Mutating a minibinder against a DUF695 domain-containing protein

A phenylalanine on a helix of the target, flanked in sequence by an arginine and an aspartate, marked the site. The target was a DUF695 domain-containing protein from Pseudooceanicola, possibly a single domain of it, and the binder was a 70-residue minibinder. All structures and outcomes here were computed, not measured, and may not reflect real binding.

Target sequence: MLGFIFGRKAPFAPPEDWQDLQVPGPSGLRLTVNRALETWDKRFDFGVLLRIRLARPNGPDPGPFQTRLLALGAPEGRALLAAVLAETDGWVFYCYSVSLHEAQTLQEALTGEFPGPAVAISVERDNFWQVYRELLTS

Starting binder: GEKRLPLGRDGDRIYYLVYDPDKKSRGDKVDVSAYYYDPDDGKTYKLATFRTSEDFLENNRESLFNLARD

Here is the predicted structure of the unmutated complex.
């Protein structure tokens, strides 16, 4: 899961290839996705999906939110960001975590920092990254 | 043609993967389907599809079995 080099943790550095795609449908939603993860075999270490919905206008701005999300998820490879879907009413962040416990820890941290109904988080098991694959193929 | 890669048995369920080594995309990647067969009802259930290399499948059977039966 996390690597070690001569008695210290190696930096967590998933591969990156961020692309903007237009999701088929009547609204033409924009998806920003890390396509490098599609064939990154270590993705199977991250079997728990968090869907994080930000509602406008009362939710946090997505840029600052993403910065905090990445900071909270980076230690110990707690979570990695796979995709961001821009919807009419807000945004959905798709993150994968190593375990239910780590996903719930991240969920608690985010809801503590961004209280209120404008940030909604669901957690589910997705061992084979089926939700991510559906984003790429729909 | 299609290849079946057995993963293991967990109780009555028999877990396996299916892929076609002749249908690669982007170098060495194949589309893989994961299944289990349940002898109690005689039916096969599809668990997932994903893309990976044939080498990963052959070298990580136990890990894939654990993911499939989780």
């Amino acid at each position: 899961m996390l690597g070690f080099i001569f008695g210290r943790k190696a930096p967590f550095a998933p591969p990156e290839d961020w692309q903007d795609l237009q999701v088929p449908g009547p609204s033409g939603l924009r998806l920003t996705v890390n396509r490098a993860l599609e064939t990154w075999d270590k993705r199977f270490d991250f079997g728990v999906l968090l869907r994080i919905r930000l509602a406008r206008p009362n939710g946090p701005d997505p840029g600052p939110f993403q910065t905090r999300l990445l900071a909270l998820g980076a230690p110990e490879g707690r979570a990695l960001l796979a995709a961001v879907l821009a919807e009419t009413d807000g945004w959905v962040f798709y993150c994968y975590s190593v375990s239910l416990h780590e996903a719930q820890t991240l969920q608690e941290a985010l809801t503590g920092e961004f209280p209120g109904p404008a940030v909604a988080i669901s957690v589910e098991r997705d061992n084979f990254w089926q939700v991510y694959r559906e984003l790429l193929t729909s | 043609g299609e290849k079946r890669l057995p993963l293991g048995r967990d109780g009555d369920r028999i877990y396996y993967l299916v892929y076609d080594p002749d249908k690669k995309s982007r170098g060495d990647k194949v589309d893989v389907s994961a299944y289990y067969y349940d002898p109690d009802d005689g039916k096969t259930y599809k668990l997932a599809t994903f893309r990976t290399s044939e080498d990963f499948l052959e070298n990580n059977r136990e890990s894939l079995f654990n993911l499939a039966r989780d």

That phenylalanine, Phe44, shared the site with a second, Phe128, in a target loop. The binder met them with its fourth strand and its helix. Each candidate was made from the best design so far, called the reference, and compared with it.

Mutating binder Phe56 to Ala appeared, in the prediction, to compromise binding severely. From the binder's helix, the ring had rested against target Asp41 and Phe44, and with alanine no reliable complex emerged. A methyl group probably could not cover the same surface. The starting design remained the reference.

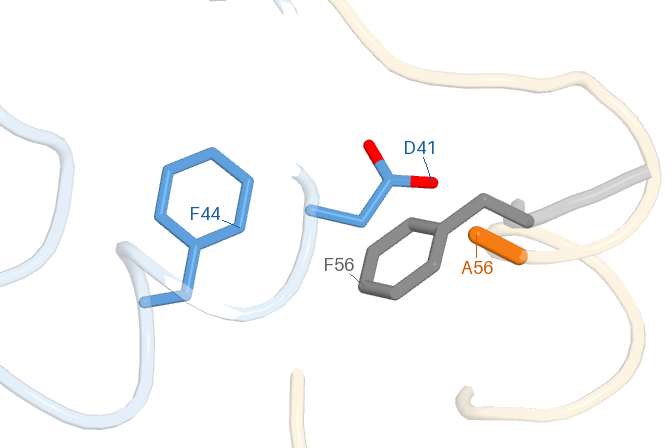
Phe56 to Ala beside target Asp41 and Phe44, with the old side chain gray, the new one orange and target residues blue. Here and below, any dashes link polar atoms that lie close in one sampled model; the discussion ignores those that don't recur across predictions.

When introduced into the binder's helix, Ser63 to Lys improved predicted binding. Serine had made no consistent contact, whereas lysine lay against target Phe44 and formed a salt bridge with Asp45. Its hydrocarbon stem and charged tip seemed well matched to an aromatic ring next to an acid. This candidate became the reference.

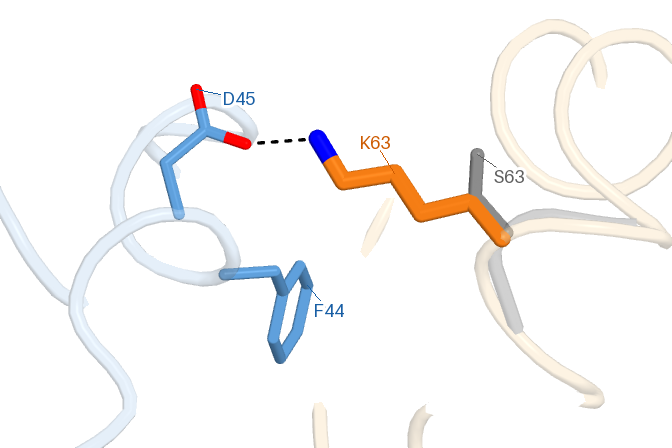
Ser63 to Lys, with target Phe44 and Asp45.

Binder Leu67 to Asn was computed to be strongly unfavorable. This helix leucine had touched target Phe44, Asn127 and Phe128. Asparagine kept the latter two contacts and a backbone hydrogen bond to Asn127, but traded packing on Phe44 for a hydrogen bond to its backbone. Binder Lys63 also left that ring. The new bond apparently did not repay the lost nonpolar contact, and leucine stayed.

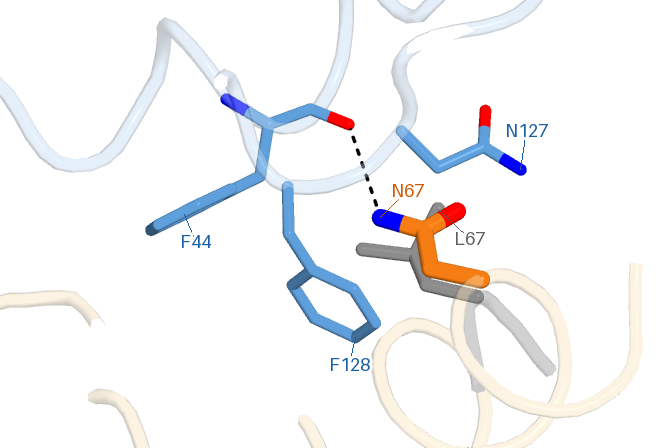
Leu67 to Asn, with target Phe44, Asn127 and Phe128.

Binder Leu67 to Phe appeared neutral in the model. The ring touched the same three target residues but lost the backbone bond to Asn127, while binder Lys29 and Ser53 gained polar contacts around target Thr39 and Asp41. Together with the asparagine result, this suggested a need for a sizeable hydrophobic group of flexible shape. The reference was unchanged.

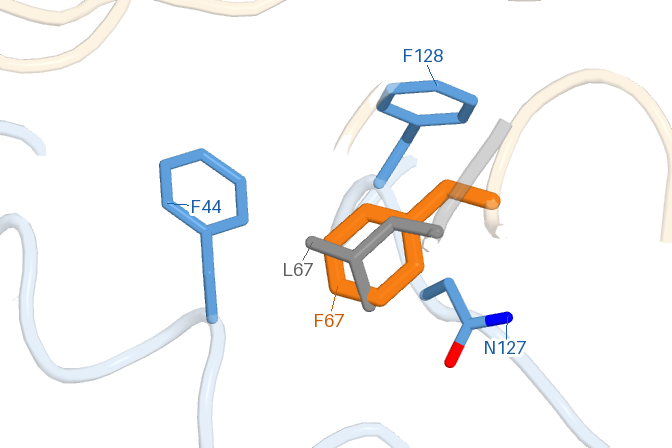
Leu67 to Phe, with target Phe44, Asn127 and Phe128.

Introduced together into the binder's fourth strand, Phe50 to Tyr and Thr52 to Val greatly impaired predicted binding. Phe50 had contacted both target phenylalanines, and Thr52 had hydrogen-bonded to target Asp41. The candidate could not be placed on the target with confidence. It added a hydroxyl at a hydrophobic spot and removed one beside an acid, and either could have contributed. Both mutations were dropped.

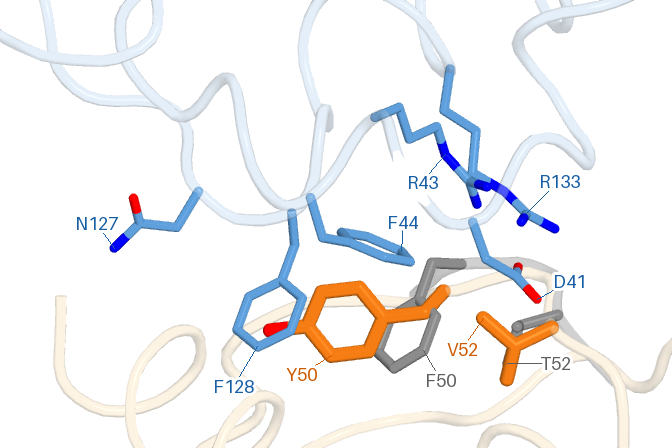
Phe50 to Tyr and Thr52 to Val, laid onto the earlier pose, with target Asp41, Arg43, Phe44, Asn127, Phe128 and Arg133.

Binder Ala48 to Ser with Thr49 to Ala, on the same strand, was predicted to be unfavorable. Serine still touched target Phe128 and hydrogen-bonded to Gln130, where alanine had simply packed. Position 49 kept its backbone bond to Gln130, but a backbone bond replaced threonine's side-chain bond to target Arg133. Binder Asp31 also lost its salt bridge to Arg133. A weaker hold on that arginine may have mattered, though the two mutations could not be separated. Neither was kept.

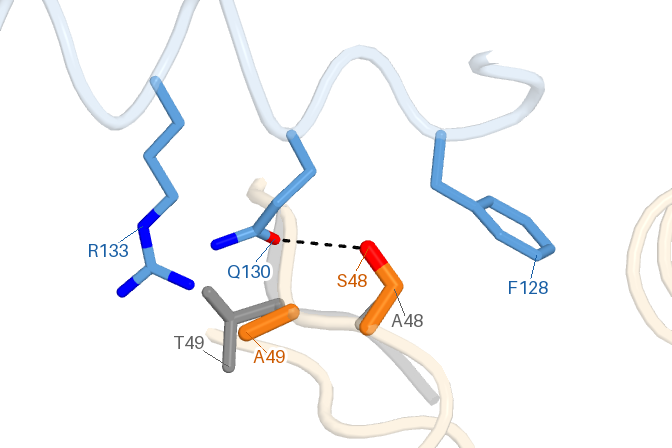
Thr49 to Ala and Ala48 to Ser, with target Phe128, Gln130 and Arg133.

Binder Arg51 to Leu with Phe56 to Tyr appeared to boost modelled binding. On the fourth strand, Arg51 had touched target Thr39 and paired with Glu38, but also sat near the like charge of Arg133. Leucine kept only the backbone bond to target Arg43, while Tyr56 preserved the contacts with Asp41 and Phe44. Binder Arg26 gained contact with Thr39, and Thr49 gained a backbone bond to Arg133. Relief of charge repulsion was a plausible cause, but the tyrosine could also have helped. Both mutations entered the new reference.

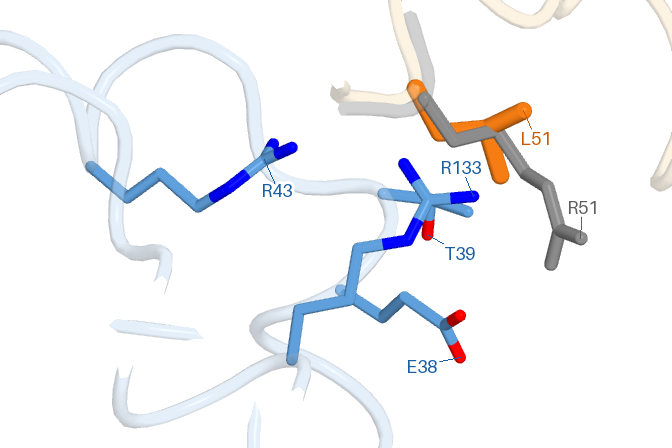
Arg51 to Leu, with target Glu38, Thr39, Arg43 and Arg133.

Introduced alone, binder Phe50 to Tyr impaired predicted binding. The ring still touched target Phe44 and Phe128, and binder Lys29 and Ser53 even gained hydrogen bonds, so the contacts did not explain the decline. Burying a hydroxyl near two phenylalanines may have been costly, which would also fit the earlier pair containing this mutation. Phe50 stayed.

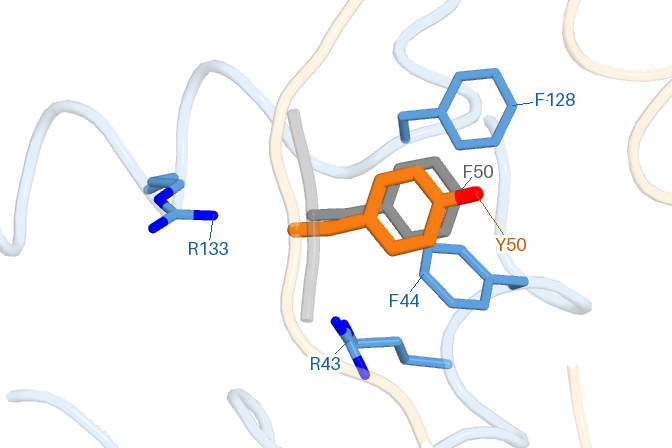
Phe50 to Tyr, with target Arg43, Phe44, Phe128 and Arg133.

Binder Tyr56 to Gln was unfavorable in the prediction. Glutamine still reached target Asp41 but not Phe44. Binder Lys63 lost Phe44 as well, and Thr49 exchanged its hydrogen bonds to target Arg133 for simple contact. As with alanine, the result suggested that position 56 needed a ring to cover Phe44. Tyrosine was retained.

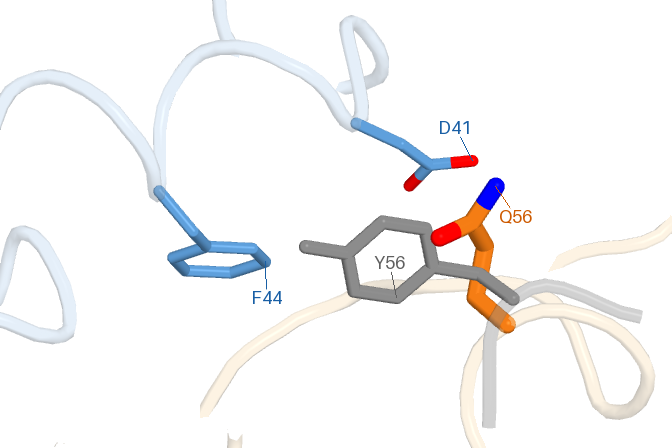
Tyr56 to Gln, with target Asp41 and Phe44.

Binder Thr52 to Ile with Lys63 to Tyr appeared to compromise computed binding. Isoleucine touched target Phe44 but gave up threonine's hydrogen bond to Asp41. Tyr63 hydrogen-bonded to target Asp45 and the Phe44 backbone, replacing lysine's salt bridge and packing. Among other shifts, binder Tyr56 came off Phe44 and Thr49 lost its bonds to Arg133. Either mutation could have been responsible, since each altered the pairing with a target aspartate. The reference stood.

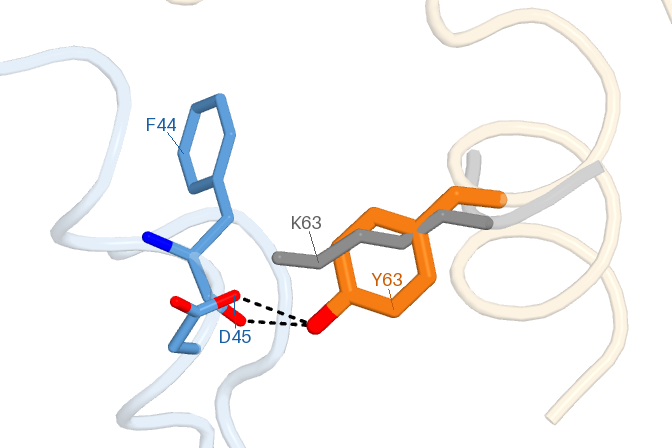
Lys63 to Tyr, with target Phe44 and Asp45.

When introduced into a binder loop, Arg26 to Ala had essentially no effect on predicted binding. Arginine had formed a salt bridge with target Glu38 and touched Thr39, but lay close to the positive Arg35. Alanine only grazed Thr39. Attraction and repulsion may have been lost in similar measure, or this loop may have contributed little. Arg26 stayed.

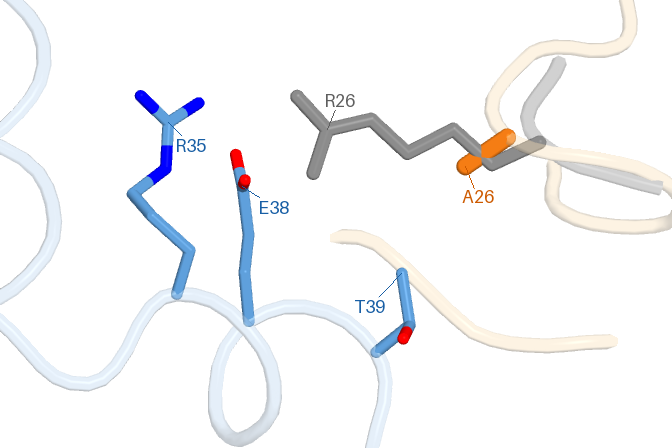
Arg26 to Ala, with target Arg35, Glu38 and Thr39.

Binder Leu64 to Lys was predicted to be highly unfavorable. This helix leucine had only brushed target Phe128. Lysine made a salt bridge with target Asp45, and a few contacts appeared elsewhere, but binder Lys63 left Phe44, and the backbone bonds from Leu67 to Asn127 and Thr49 to Arg133 disappeared. Leucine may have served mainly to seat the helix within the binder, a role poorly suited to a charge. It was retained.

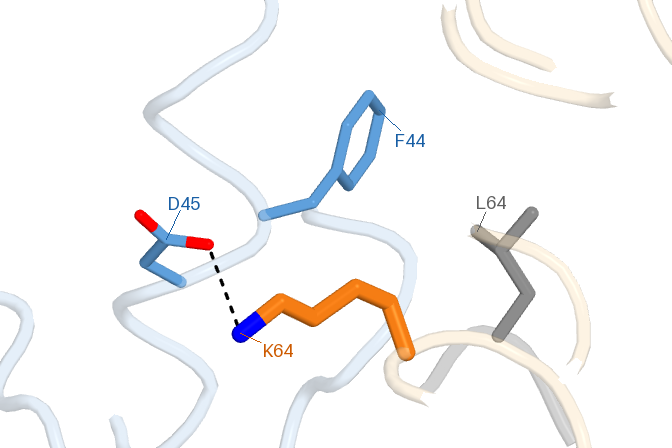
Leu64 to Lys, with the old binder laid onto the new pose and target Phe44 and Asp45 drawn.

Binder Leu64 to Pro appeared to compromise modelled binding severely. No dependable pose was found, a consequence out of proportion to leucine's faint contact with target Phe128. Proline lacks the amide hydrogen that a helix uses for its backbone bonds, so this result also pointed to a structural role for position 64. The reference was unchanged.

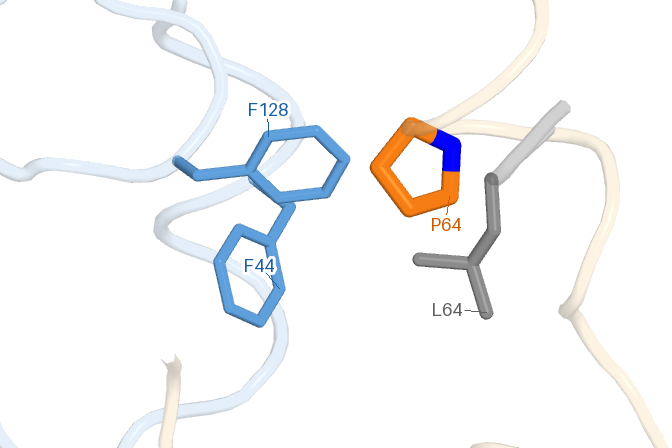
Leu64 to Pro, laid onto the earlier pose, with target Phe44 and Phe128.

Introduced together, binder Leu51 to Phe and Leu67 to Phe left predicted binding about the same. Phe51 kept the backbone bond to target Arg43 and added contact with Thr39. Phe67 reached Phe44, which Leu67 no longer touched in this reference, but lost the backbone bond to Asn127. Elsewhere, binder Thr49 lost its bonds to Arg133 and Lys63 left Phe44, while Lys29, Phe50 and Ser53 gained hydrogen bonds. The gains and losses seemed to balance, and both leucines stayed.

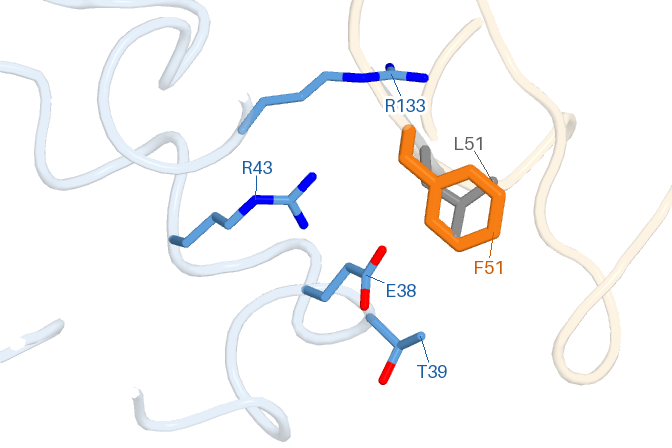
Leu51 to Phe, with target Glu38, Thr39, Arg43 and Arg133.

Binder Ala48 to Ser with Lys63 to Met was computed to be unfavorable. Serine again touched target Phe128 and hydrogen-bonded to Gln130. Methionine made only marginal contact with Phe44 and could not form the salt bridge to Asp45. That loss fitted the earlier benefit of lysine, but the serine, never tested alone, may have shared the blame. Neither mutation was adopted.

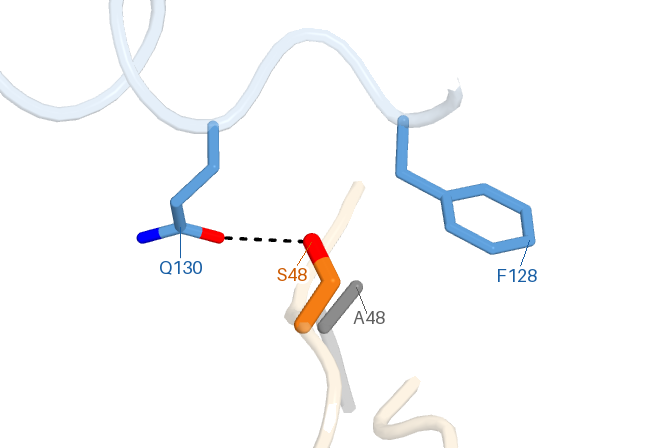
Ala48 to Ser, with target Phe128 and Gln130.

Binder Asp70 to Glu, at the C-terminus, appeared neutral in the prediction. Both acids lay against target Arg125, formed a salt bridge with it and hydrogen-bonded to Asn127. The chain end probably had enough freedom to absorb an extra methylene group. Asp70 stayed.

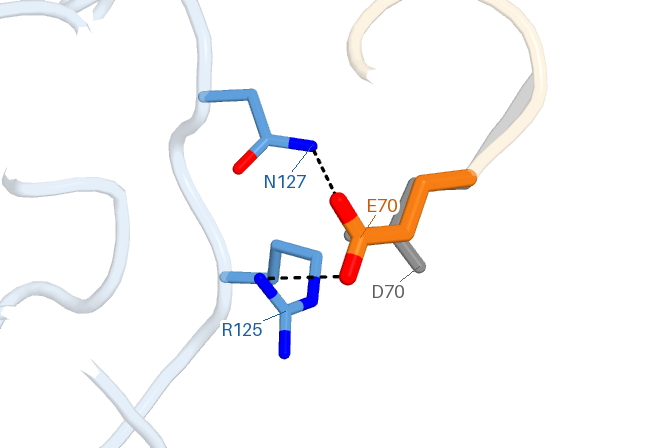
Asp70 to Glu, with target Arg125 and Asn127.

The best design overall carried Arg51 to Leu, Phe56 to Tyr and Ser63 to Lys. It was predicted to bind far better than the starting binder, with a confidently modelled interface.

Final binder: GEKRLPLGRDGDRIYYLVYDPDKKSRGDKVDVSAYYYDPDDGKTYKLATFLTSEDYLENNREKLFNLARD

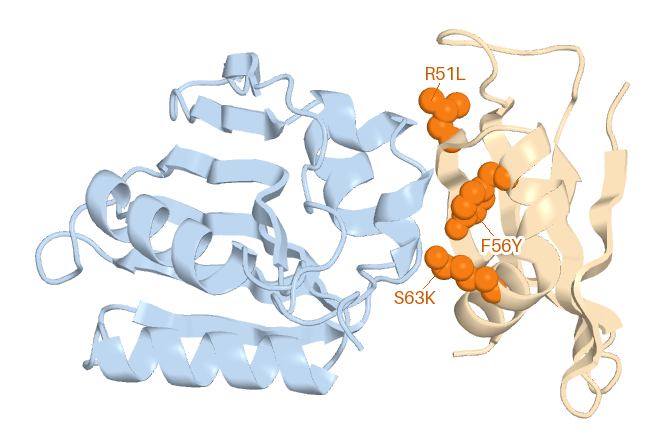
The final complex, with the target pale blue, the binder pale orange and the side chains that differ from the start as orange spheres.

The predictions favored a binder that covered target Phe44 and Phe128 with hydrophobic side chains: phenylalanine at binder position 50, an aromatic ring at 56, and leucine or phenylalanine at 67. Lysine suited position 63, where it reached both Phe44 and Asp45, and Leu64 mattered despite its minimal target contact.

Around this core, the favored design bonded its fourth-strand backbone to target Arg43, Gln130 and Arg133. It kept Ala48, Thr49 and Thr52 and had an uncharged residue at 51, although these preferences came only from paired mutations. Either acid served at 70 opposite target Arg125, and the arginine at 26 was dispensable. The predictions argued against a hydroxyl on the ring at 50, alanine or glutamine at 56, asparagine at 67, and lysine or proline at 64. New polar contacts did not make up for lost coverage of Phe44 by these core residues.